# Designing a minibinder for a Spirosoma response regulator receiver protein

The target is a response regulator receiver protein from Spirosoma.

Target sequence: MIDLTPQNRIDVPIGRERVSFLRVNDTKLGWQTRPIKDLVLIKGVRGYSWLQWSDGSKQMMAYTIKYYVNKLPESDFIRVHQNCIVNRNLIQKVLITHRGPFVRLINGDEIVISRRRWMVIKRDLLKQS

Starting binder sequence: DSPFEGKSKEELFKMIYQLGSAFIGALEEEPEKELARRGIRIMRRLLREVRRSYRRGEMSKRDYRDAKRLAEKIMRRLRELEEEAEQ

Predicted complex (target, then binder):
């Protein structure tokens, strides 16, 4: 008889839900469902997040950056430092300067890439550009 | 310091309303007690900054009362949603 007791539940994988849309609460428009292809960046703030979209709209959201790291596909979104995720398809240019590497996004923002993150992502980012 | 420090009265009102709406909206979709508690902590920190702004003369007595009333209303709703998540 095969022992079926759940003695080692620590090896049960935790599924990761991938999304193509996010629900956002806009102060003017109320709740909307927005496609993630238009999401430019997420900035984490202590206890909440800022989302900025390609049309210039922004929302403060109750979720932390960790929540979005777990929902957004890694193939399309890249963490450039502890508190910022960017849409890699909306990166205009990677800038390597004497002050370190930055990404320039289509909205004109220039976001520093932390030293730790640069060591992880530079090959991938430079191949893309 | 605090991400709320040094904000103007207009920014404080906007943050109270926008963050309050964001937390309440998320909790109405799916109650979750730690999310509710975090929302309450954020409202308390914003209210602390409102009080500091008023004491510094940067906010009228009426604006102070309105901001305080809004933050307290939001916190009452968040406590109700916290209780729902515990059931």
């Amino acid at each position: 008889m095969i022992d079926l007791t759940p003695q080692n539940r620590i090896d049960v994988p935790i599924g990761r839900e991938r999304v193509s849309f996010l629900r956002v609460n806009d102060t003017k428009l109320g709740w909307q469902t927005r496609p993630i292809k238009d999401l430019v960046l997420i900035k984490g703030v202590r206890g909440y997040s800022w989302l900025q979209w390609s049309d210039g709209s922004k929302q403060m959201m109750a979720y932390t950056i960790k929540y979005y790291v777990n929902k957004l596909p890694e193939s399309d979104f890249i963490r450039v430092h502890q508190n910022c995720i960017v849409n890699r398809n909306l990166i205009q240019k990677v800038l390597i300067t004497h002050r370190g590497p930055f990404v320039r996004l289509i909205n004109g923002d220039e976001i520093v890439i932390s030293r730790r993150r640069w060591m992880v992502i530079k090959r991938d980012l430079l191949k893309q550009s | 310091d605090s991400p709320f420090e040094g904000k103007s009265k207009e920014e404080l009102f906007k943050m109270i309303y926008q963050l309050g709406s964001a937390f309440i909206g998320a909790l109405e979709e799916e109650p979750e007690k730690e999310l509710a508690r975090r929302g309450i902590r954020i409202m308390r920190r914003l209210l602390r900054e409102v009080r500091r702004s008023y004491r510094r003369g940067e906010m009228s007595k009426r604006d102070y009362r309105d901001a305080k009333r809004l933050a307290e209303k939001i916190m009452r709703r968040l406590r109700e949603l916290e209780e729902e998540a515990e059931q």

All structures and binding effects described here are computed predictions, not laboratory measurements.

## Arg38Lys

Arg38, in the binder's second helix, lies against the target's Gly47 and hydrogen-bonds to the backbone of Gly47 and Ala62. What does Arg38Lys do?

The modelled interaction gets weaker, so the starting design remains the parent sequence, the one we build on. Lysine still touches Gly47 but loses the hydrogen bonds, suggesting that arginine's branched tip offers more than positive charge.

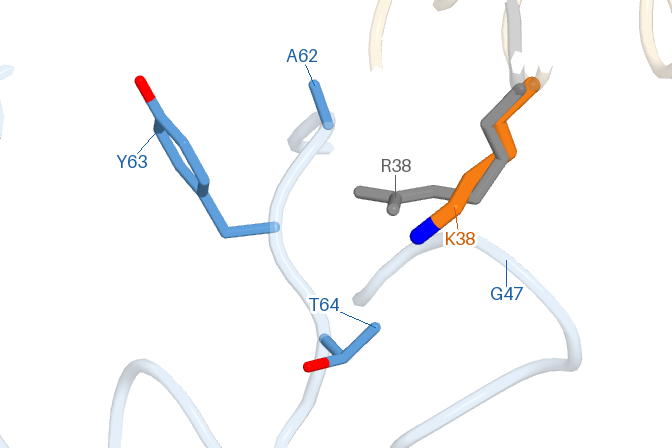
Arg38Lys near the target's Gly47 and Ala62, with the old side chain gray, the new one orange and target residues blue. Only one of the repeated predictions is pictured each time, with dashes for its possible hydrogen bonds; the discussion ignores those that don't recur across predictions.

## Pro3Glu

Pro3, in the binder's opening loop, rests on the target's Val45. How does Pro3Glu compare?

Computed binding goes up, and Glu3 joins the parent sequence. It keeps the Val45 contact, while the binder's Gln18 gains the target's Met60 and its Arg45 hydrogen-bonds to the backbone of target Arg46. Removing the rigid proline may let the binder settle differently.

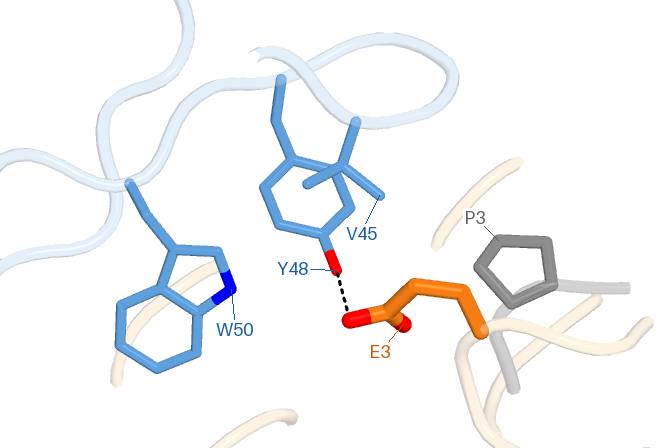
Pro3Glu beside the target's Val45, Tyr48 and Trp50.

## Leu19Ile

Leu19, in the binder's first helix, sits against the target's Tyr48 and Met60. Does moving its branch point with Leu19Ile matter?

This design underperforms in silico, and leucine stays. Isoleucine touches the same residues, so the contacts do not explain the difference.

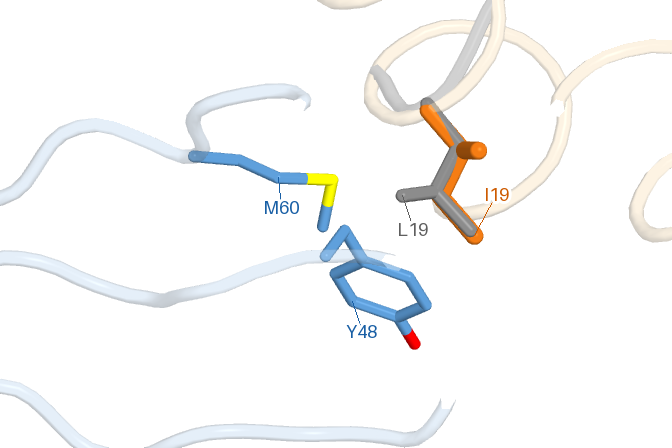
Leu19Ile near the target's Tyr48 and Met60, with the old binder overlaid on the new pose.

## Leu35Phe

The binder's Leu35, in the second helix, meets the target's Ala62. What follows from the aromatic mutation Leu35Phe?

Computed binding drops sharply, and the mutation is discarded. The model cannot place this binder reliably, perhaps because the rigid ring needs more room than this loop allows.

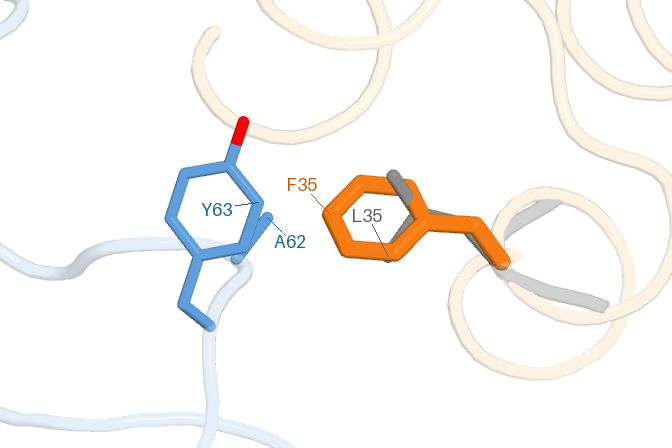
Leu35Phe overlaid on the earlier pose, near the target's Ala62 and Tyr63.

## Glu3Arg and Glu29Ser

The binder's Glu3 touches target Val45, and Glu29, in the first helix, forms a salt bridge with target Arg23. What happens with Glu3Arg and Glu29Ser together?

The pair is expected to reduce affinity and is not kept. Neither new residue contacts the target consistently, and the binder's Phe23 loses target Tyr48. The broken salt bridge is a plausible cause, though either mutation could be responsible.

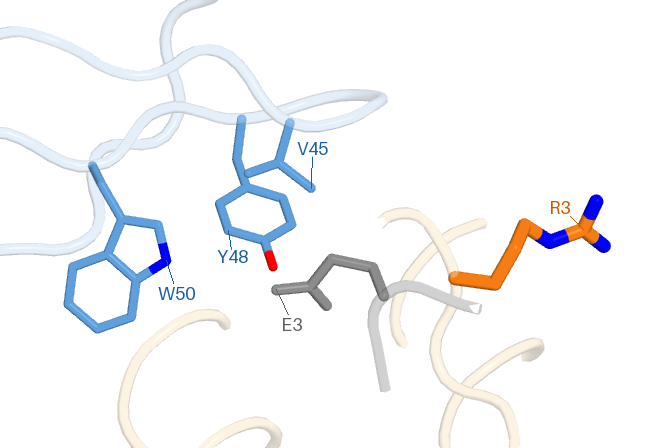
Glu3Arg near the target's Val45, Tyr48 and Trp50.

## Ser21Phe and Ala26Val

In the binder's first helix, Ser21 only grazes the target's Asn25, and Ala26 touches its Tyr63. How does the design respond to Ser21Phe with Ala26Val?

It outperforms the parent sequence in silico and takes its place. Phe21 spreads across the target's Asn25, Asp26 and Thr27, and Val26 reaches Trp31 as well as Tyr63. Burying more surface probably outweighs the loss of the hydrogen bond from the binder's Arg45, although the two mutations' shares are unknown.

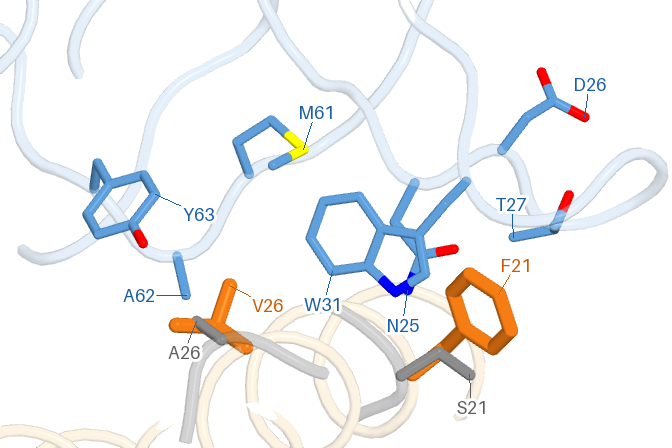
Ser21Phe and Ala26Val among the target's Asn25, Asp26, Thr27, Trp31 and Tyr63.

## Phe13Tyr

Phe13, in the binder's first helix, has no consistent target contact. What does adding a hydroxyl through Phe13Tyr change?

Computed binding stays about level, and Phe13 is retained. Tyrosine also stays clear of the target, which probably explains the indifference.

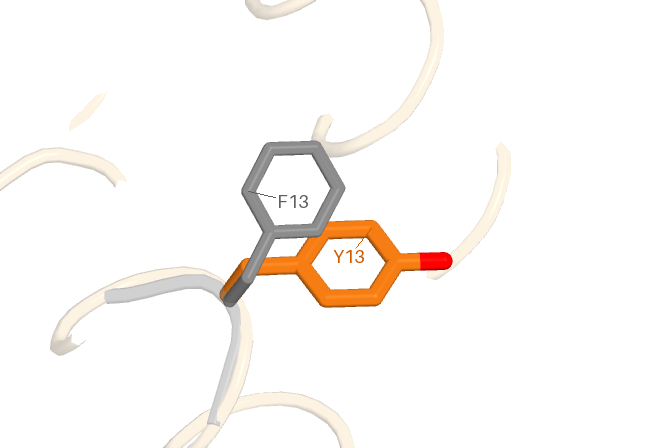
Phe13Tyr with the old binder overlaid on the new pose and no target residue close enough to draw.

## Glu3Pro and Arg38Met

The binder's Glu3 rests on target Val45, while Arg38 hydrogen-bonds to the backbone of target Gly47 and Ala62. Where do Glu3Pro and Arg38Met lead?

The modelled interaction gets much weaker, with no dependable placement, and both are dropped. Methionine cannot donate arginine's hydrogen bonds, and proline undoes an earlier gain, so both may contribute.

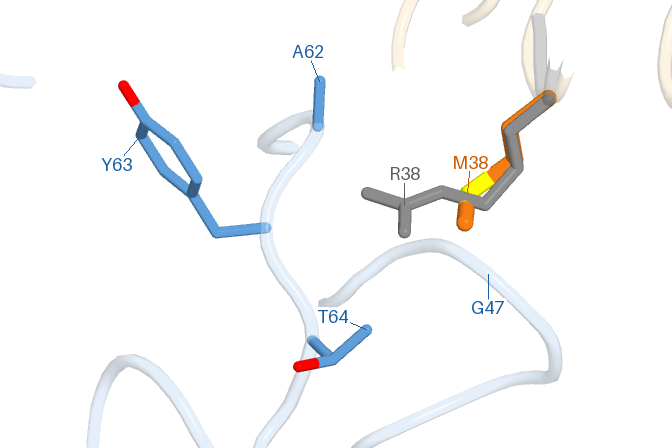
Arg38Met overlaid on the earlier pose, near the target's Gly47 and Ala62.

## Phe21Arg

The binder's Phe21 covers the target's Asn25, Asp26 and Thr27. With an aspartate nearby, how does Phe21Arg fare?

Computed binding goes down, so Phe21 stays. Arginine merely brushes Asn25 and Thr27 and forms no salt bridge. Although this patch is polar, it seems to suit a flat ring better than a flexible, charged chain.

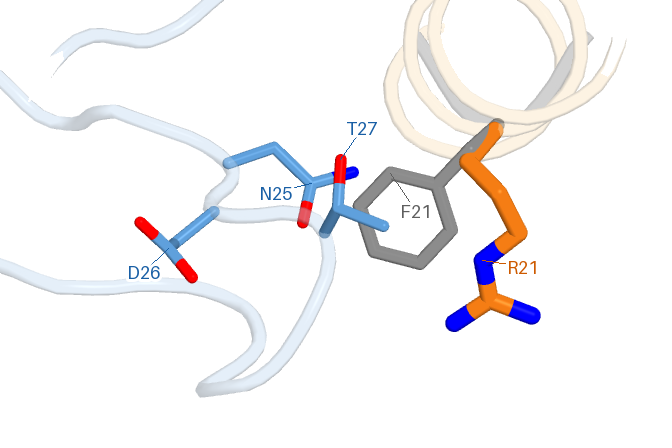
Phe21Arg beside the target's Asn25, Asp26 and Thr27.

## Leu19Trp and Glu29Leu

The binder's Leu19 contacts target Tyr48 and Met60, and Glu29 pairs with target Arg23 while leaning on Trp31. What is the effect of Leu19Trp plus Glu29Leu?

A large loss of affinity is predicted, and the parent sequence stands. No trustworthy complex emerges. Tryptophan may crowd the interface and leucine cannot form the salt bridge, but these effects cannot be separated.

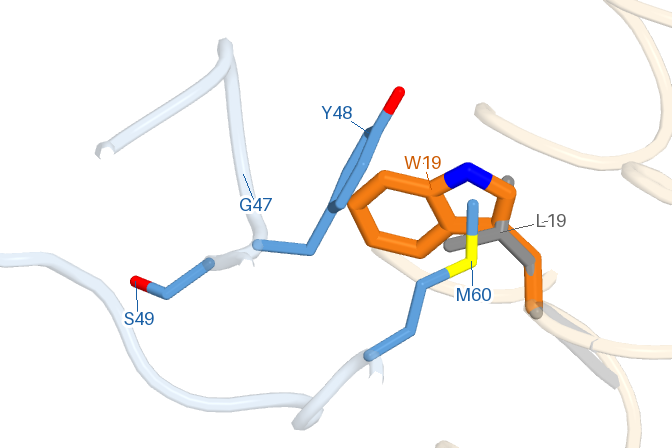
Leu19Trp overlaid on the earlier pose, near the target's Tyr48 and Met60.

## Glu3Tyr and Phe23Gln

The binder's Glu3 touches target Val45, and Phe23, in the first helix, touches target Ala62. What comes of Glu3Tyr with Phe23Gln?

The design underperforms in silico and is set aside. Tyr3 adds the target's Arg46, Gln23 hydrogen-bonds to its Tyr48, and the binder's Asp1 gains a salt bridge to Arg46, among other new contacts. However, the binder's Tyr17, Val26 and Ile42 lose target Thr27, Trp31 and Gly47, respectively. The new contacts may not repay the lost packing.

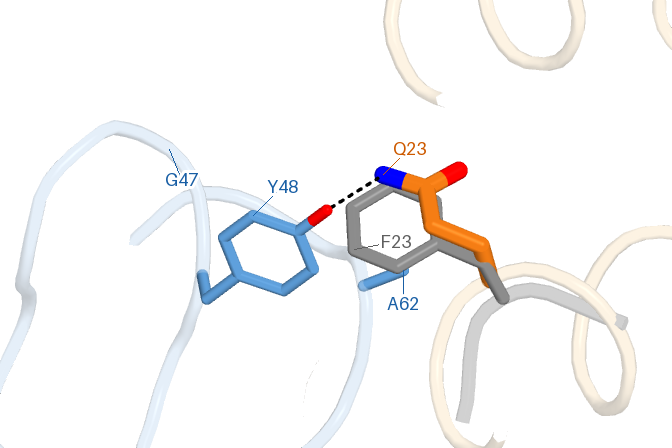
Phe23Gln near the target's Gly47, Tyr48 and Ala62.

## Leu19Ile alongside Phe21 and Val26

The binder's Leu19 still lies against target Tyr48 and Met60. What does Leu19Ile do now that the parent sequence carries Phe21 and Val26?

This time the modelled interaction gets stronger, and Ile19 is adopted. Its own partners are unchanged, while the binder's Gln18 gains target Trp50 and Val26 loses target Trp31. The contacts offer no clear explanation, but the effect of this mutation appears to depend on its neighbors.

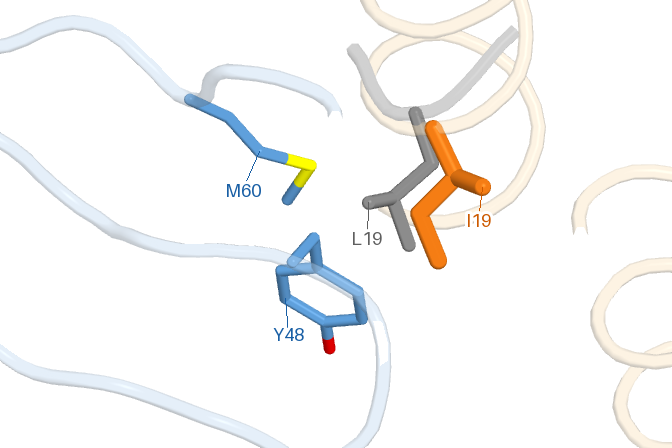
Leu19Ile beside the target's Tyr48 and Met60.

## Phe21Trp and Glu29Met

The binder's Phe21 covers target Asn25 through Thr27, and Glu29 engages target Arg23 and Trp31. How do Phe21Trp and Glu29Met compare?

They are expected to reduce affinity, and neither is kept. Trp21 covers the same patch, while Met29 keeps Trp31 but gives up Arg23. The missing salt bridge is the likelier cause, though tryptophan's bulk could also matter.

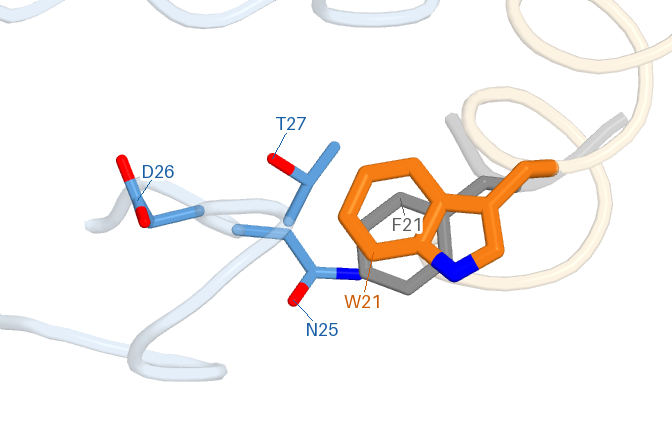
Phe21Trp against the target's Asn25, Asp26 and Thr27.

## Met15Tyr and Met59Leu

Met15, in the binder's first helix, skims the target's Tyr48, while Met59, in a binder loop, has no regular target contact. What results from Met15Tyr with Met59Leu?

Computed binding goes up, and both enter the parent sequence. Tyr15 lies against target Met60, while Leu59 remains off the interface. The binder's Phe23 and Ile42 gain target Tyr48 as Ile19 loses it, and Val26 regains target Trp31. Aromatic rings often pair well with methionine, so Tyr15 is a plausible contributor, but it was not tested alone.

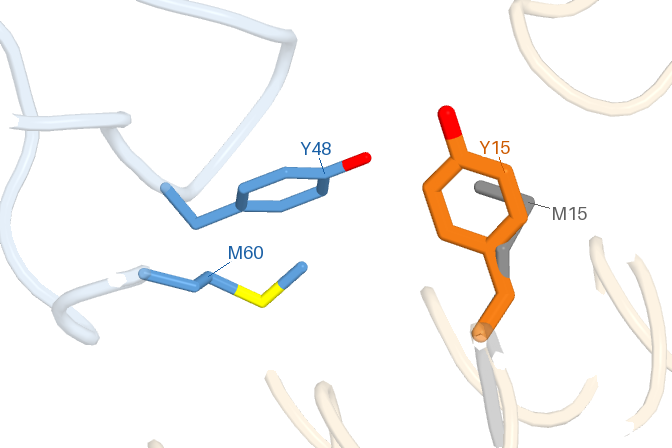
Met15Tyr near the target's Tyr48 and Met60.

## Phe21Tyr and Ala22Tyr

The binder's Phe21 lies over target Asn25 through Thr27, and its neighbor Ala22 meets target Met60 and Met61. What happens with Phe21Tyr and Ala22Tyr?

The design underperforms badly in silico, yields no reliable binding arrangement, and is dropped. Position 21 gains only a hydroxyl, whereas position 22 gains a whole ring, making crowding there the more natural suspect.

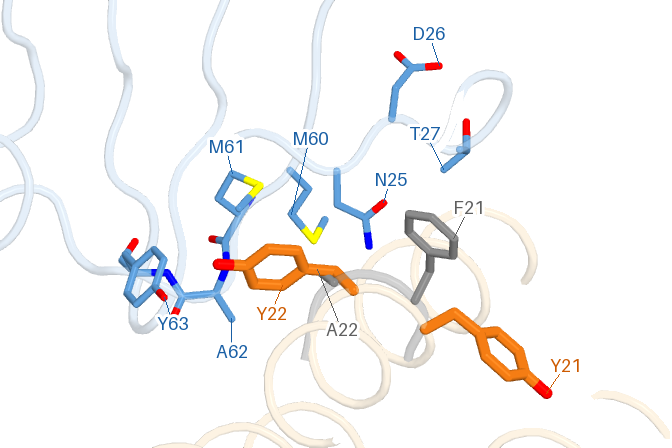
Phe21Tyr and Ala22Tyr overlaid on the earlier pose, near the target's Asn25, Thr27, Met60 and Met61.

## Ile19Leu

The binder's Ile19 now contacts only the target's Met60. How does the reversal Ile19Leu fare in this setting?

The modelled interaction gets weaker, so isoleucine stays. Leucine touches Tyr48 as well as Met60, a reminder that extra contacts need not mean a better fit.

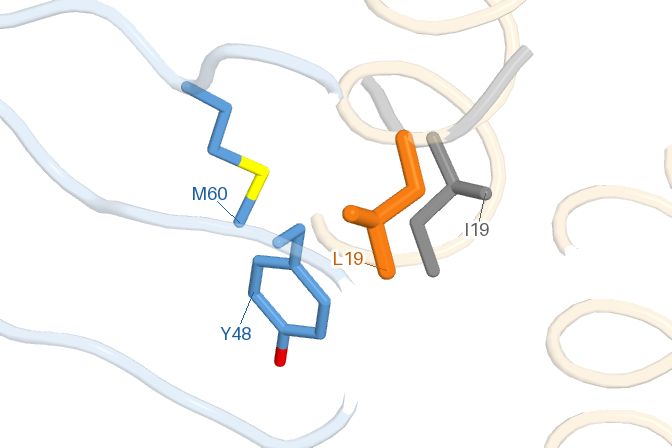
Ile19Leu near the target's Tyr48 and Met60.

## Gln18Met

Gln18, in the binder's first helix, rests against the target's Trp50 and Met60. What does the more hydrophobic Gln18Met bring?

Predicted affinity is essentially unchanged, and glutamine remains. Met18 adds target Thr27, but the binder's Tyr17 loses that residue and Glu3 loses a hydrogen bond to target Tyr48. The gains and losses may cancel.

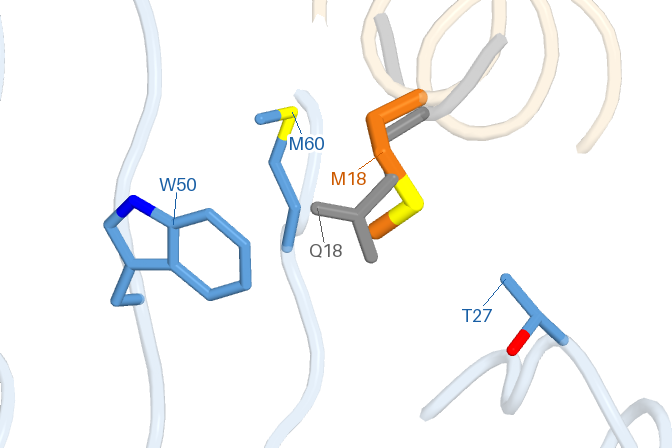
Gln18Met among the target's Thr27, Trp50 and Met60.

## Glu3Lys and Ala22Leu

The binder's Glu3 touches target Val45 and hydrogen-bonds to Tyr48, while Ala22 meets target Met60 and Met61. What do Glu3Lys and Ala22Leu do together?

Computed binding falls steeply, the binder's placement becomes uncertain, and both are rejected. Leucine may overfill the space at position 22, though the charge reversal at position 3 could contribute too.

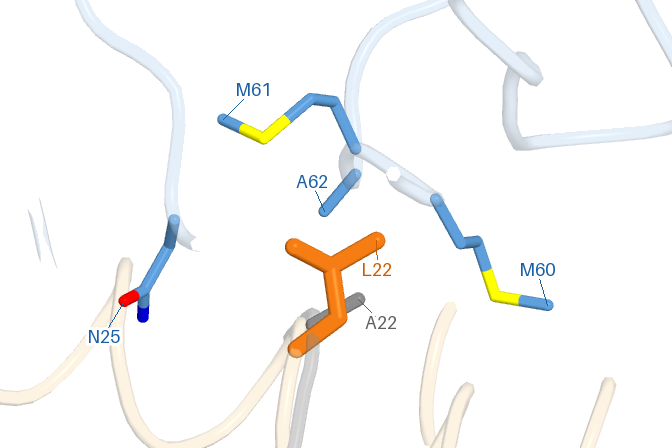
Ala22Leu overlaid on the earlier pose, near the target's Met60 and Met61.

## What this target wants from a binder

The best design carries Pro3Glu, Met15Tyr, Leu19Ile, Ser21Phe, Ala26Val and Met59Leu. It far outperforms the starting design in silico, with a confidently predicted interface.

Final binder sequence: DSEFEGKSKEELFKYIYQIGFAFIGVLEEEPEKELARRGIRIMRRLLREVRRSYRRGELSKRDYRDAKRLAEKIMRRLRELEEEAEQ

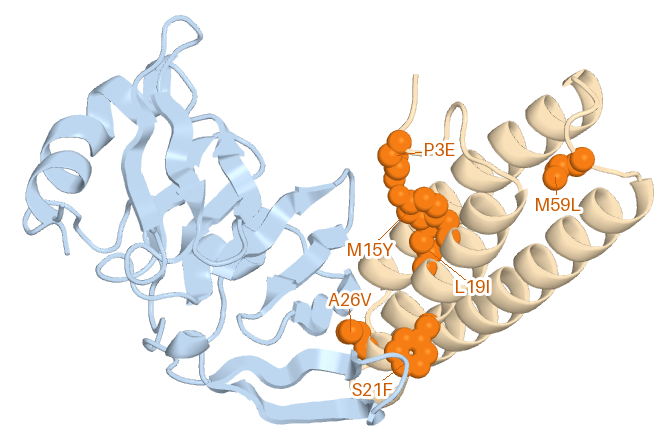
The final complex, with the target pale blue, the binder pale orange and side chains that differ from the start as orange spheres.

The predictions favor a closely fitted, largely hydrophobic face on the binder's first helix. Tyr15 and Ile19 meet target Met60, Phe21 covers target Asn25 through Thr27, Phe23 meets target Tyr48 and Ala62, and Val26 reaches target Trp31, Ala62 and Tyr63. Isoleucine is preferred at position 19 only with Phe21 and Val26 present. Position 18 accepts glutamine or methionine.

They also favor specific polar side chains: Arg38 for the backbone of target Gly47 and Ala62, Glu29 for target Arg23, and Glu3 near target Val45 and Tyr48. Every design replacing Glu29 fared worse, although each carried another mutation.

On these predictions, avoid lysine at binder position 38, arginine at 21 and phenylalanine in place of Leu35. Keeping Ala22 small and position 19 free of large rings also looks prudent, though that evidence comes only from paired mutations.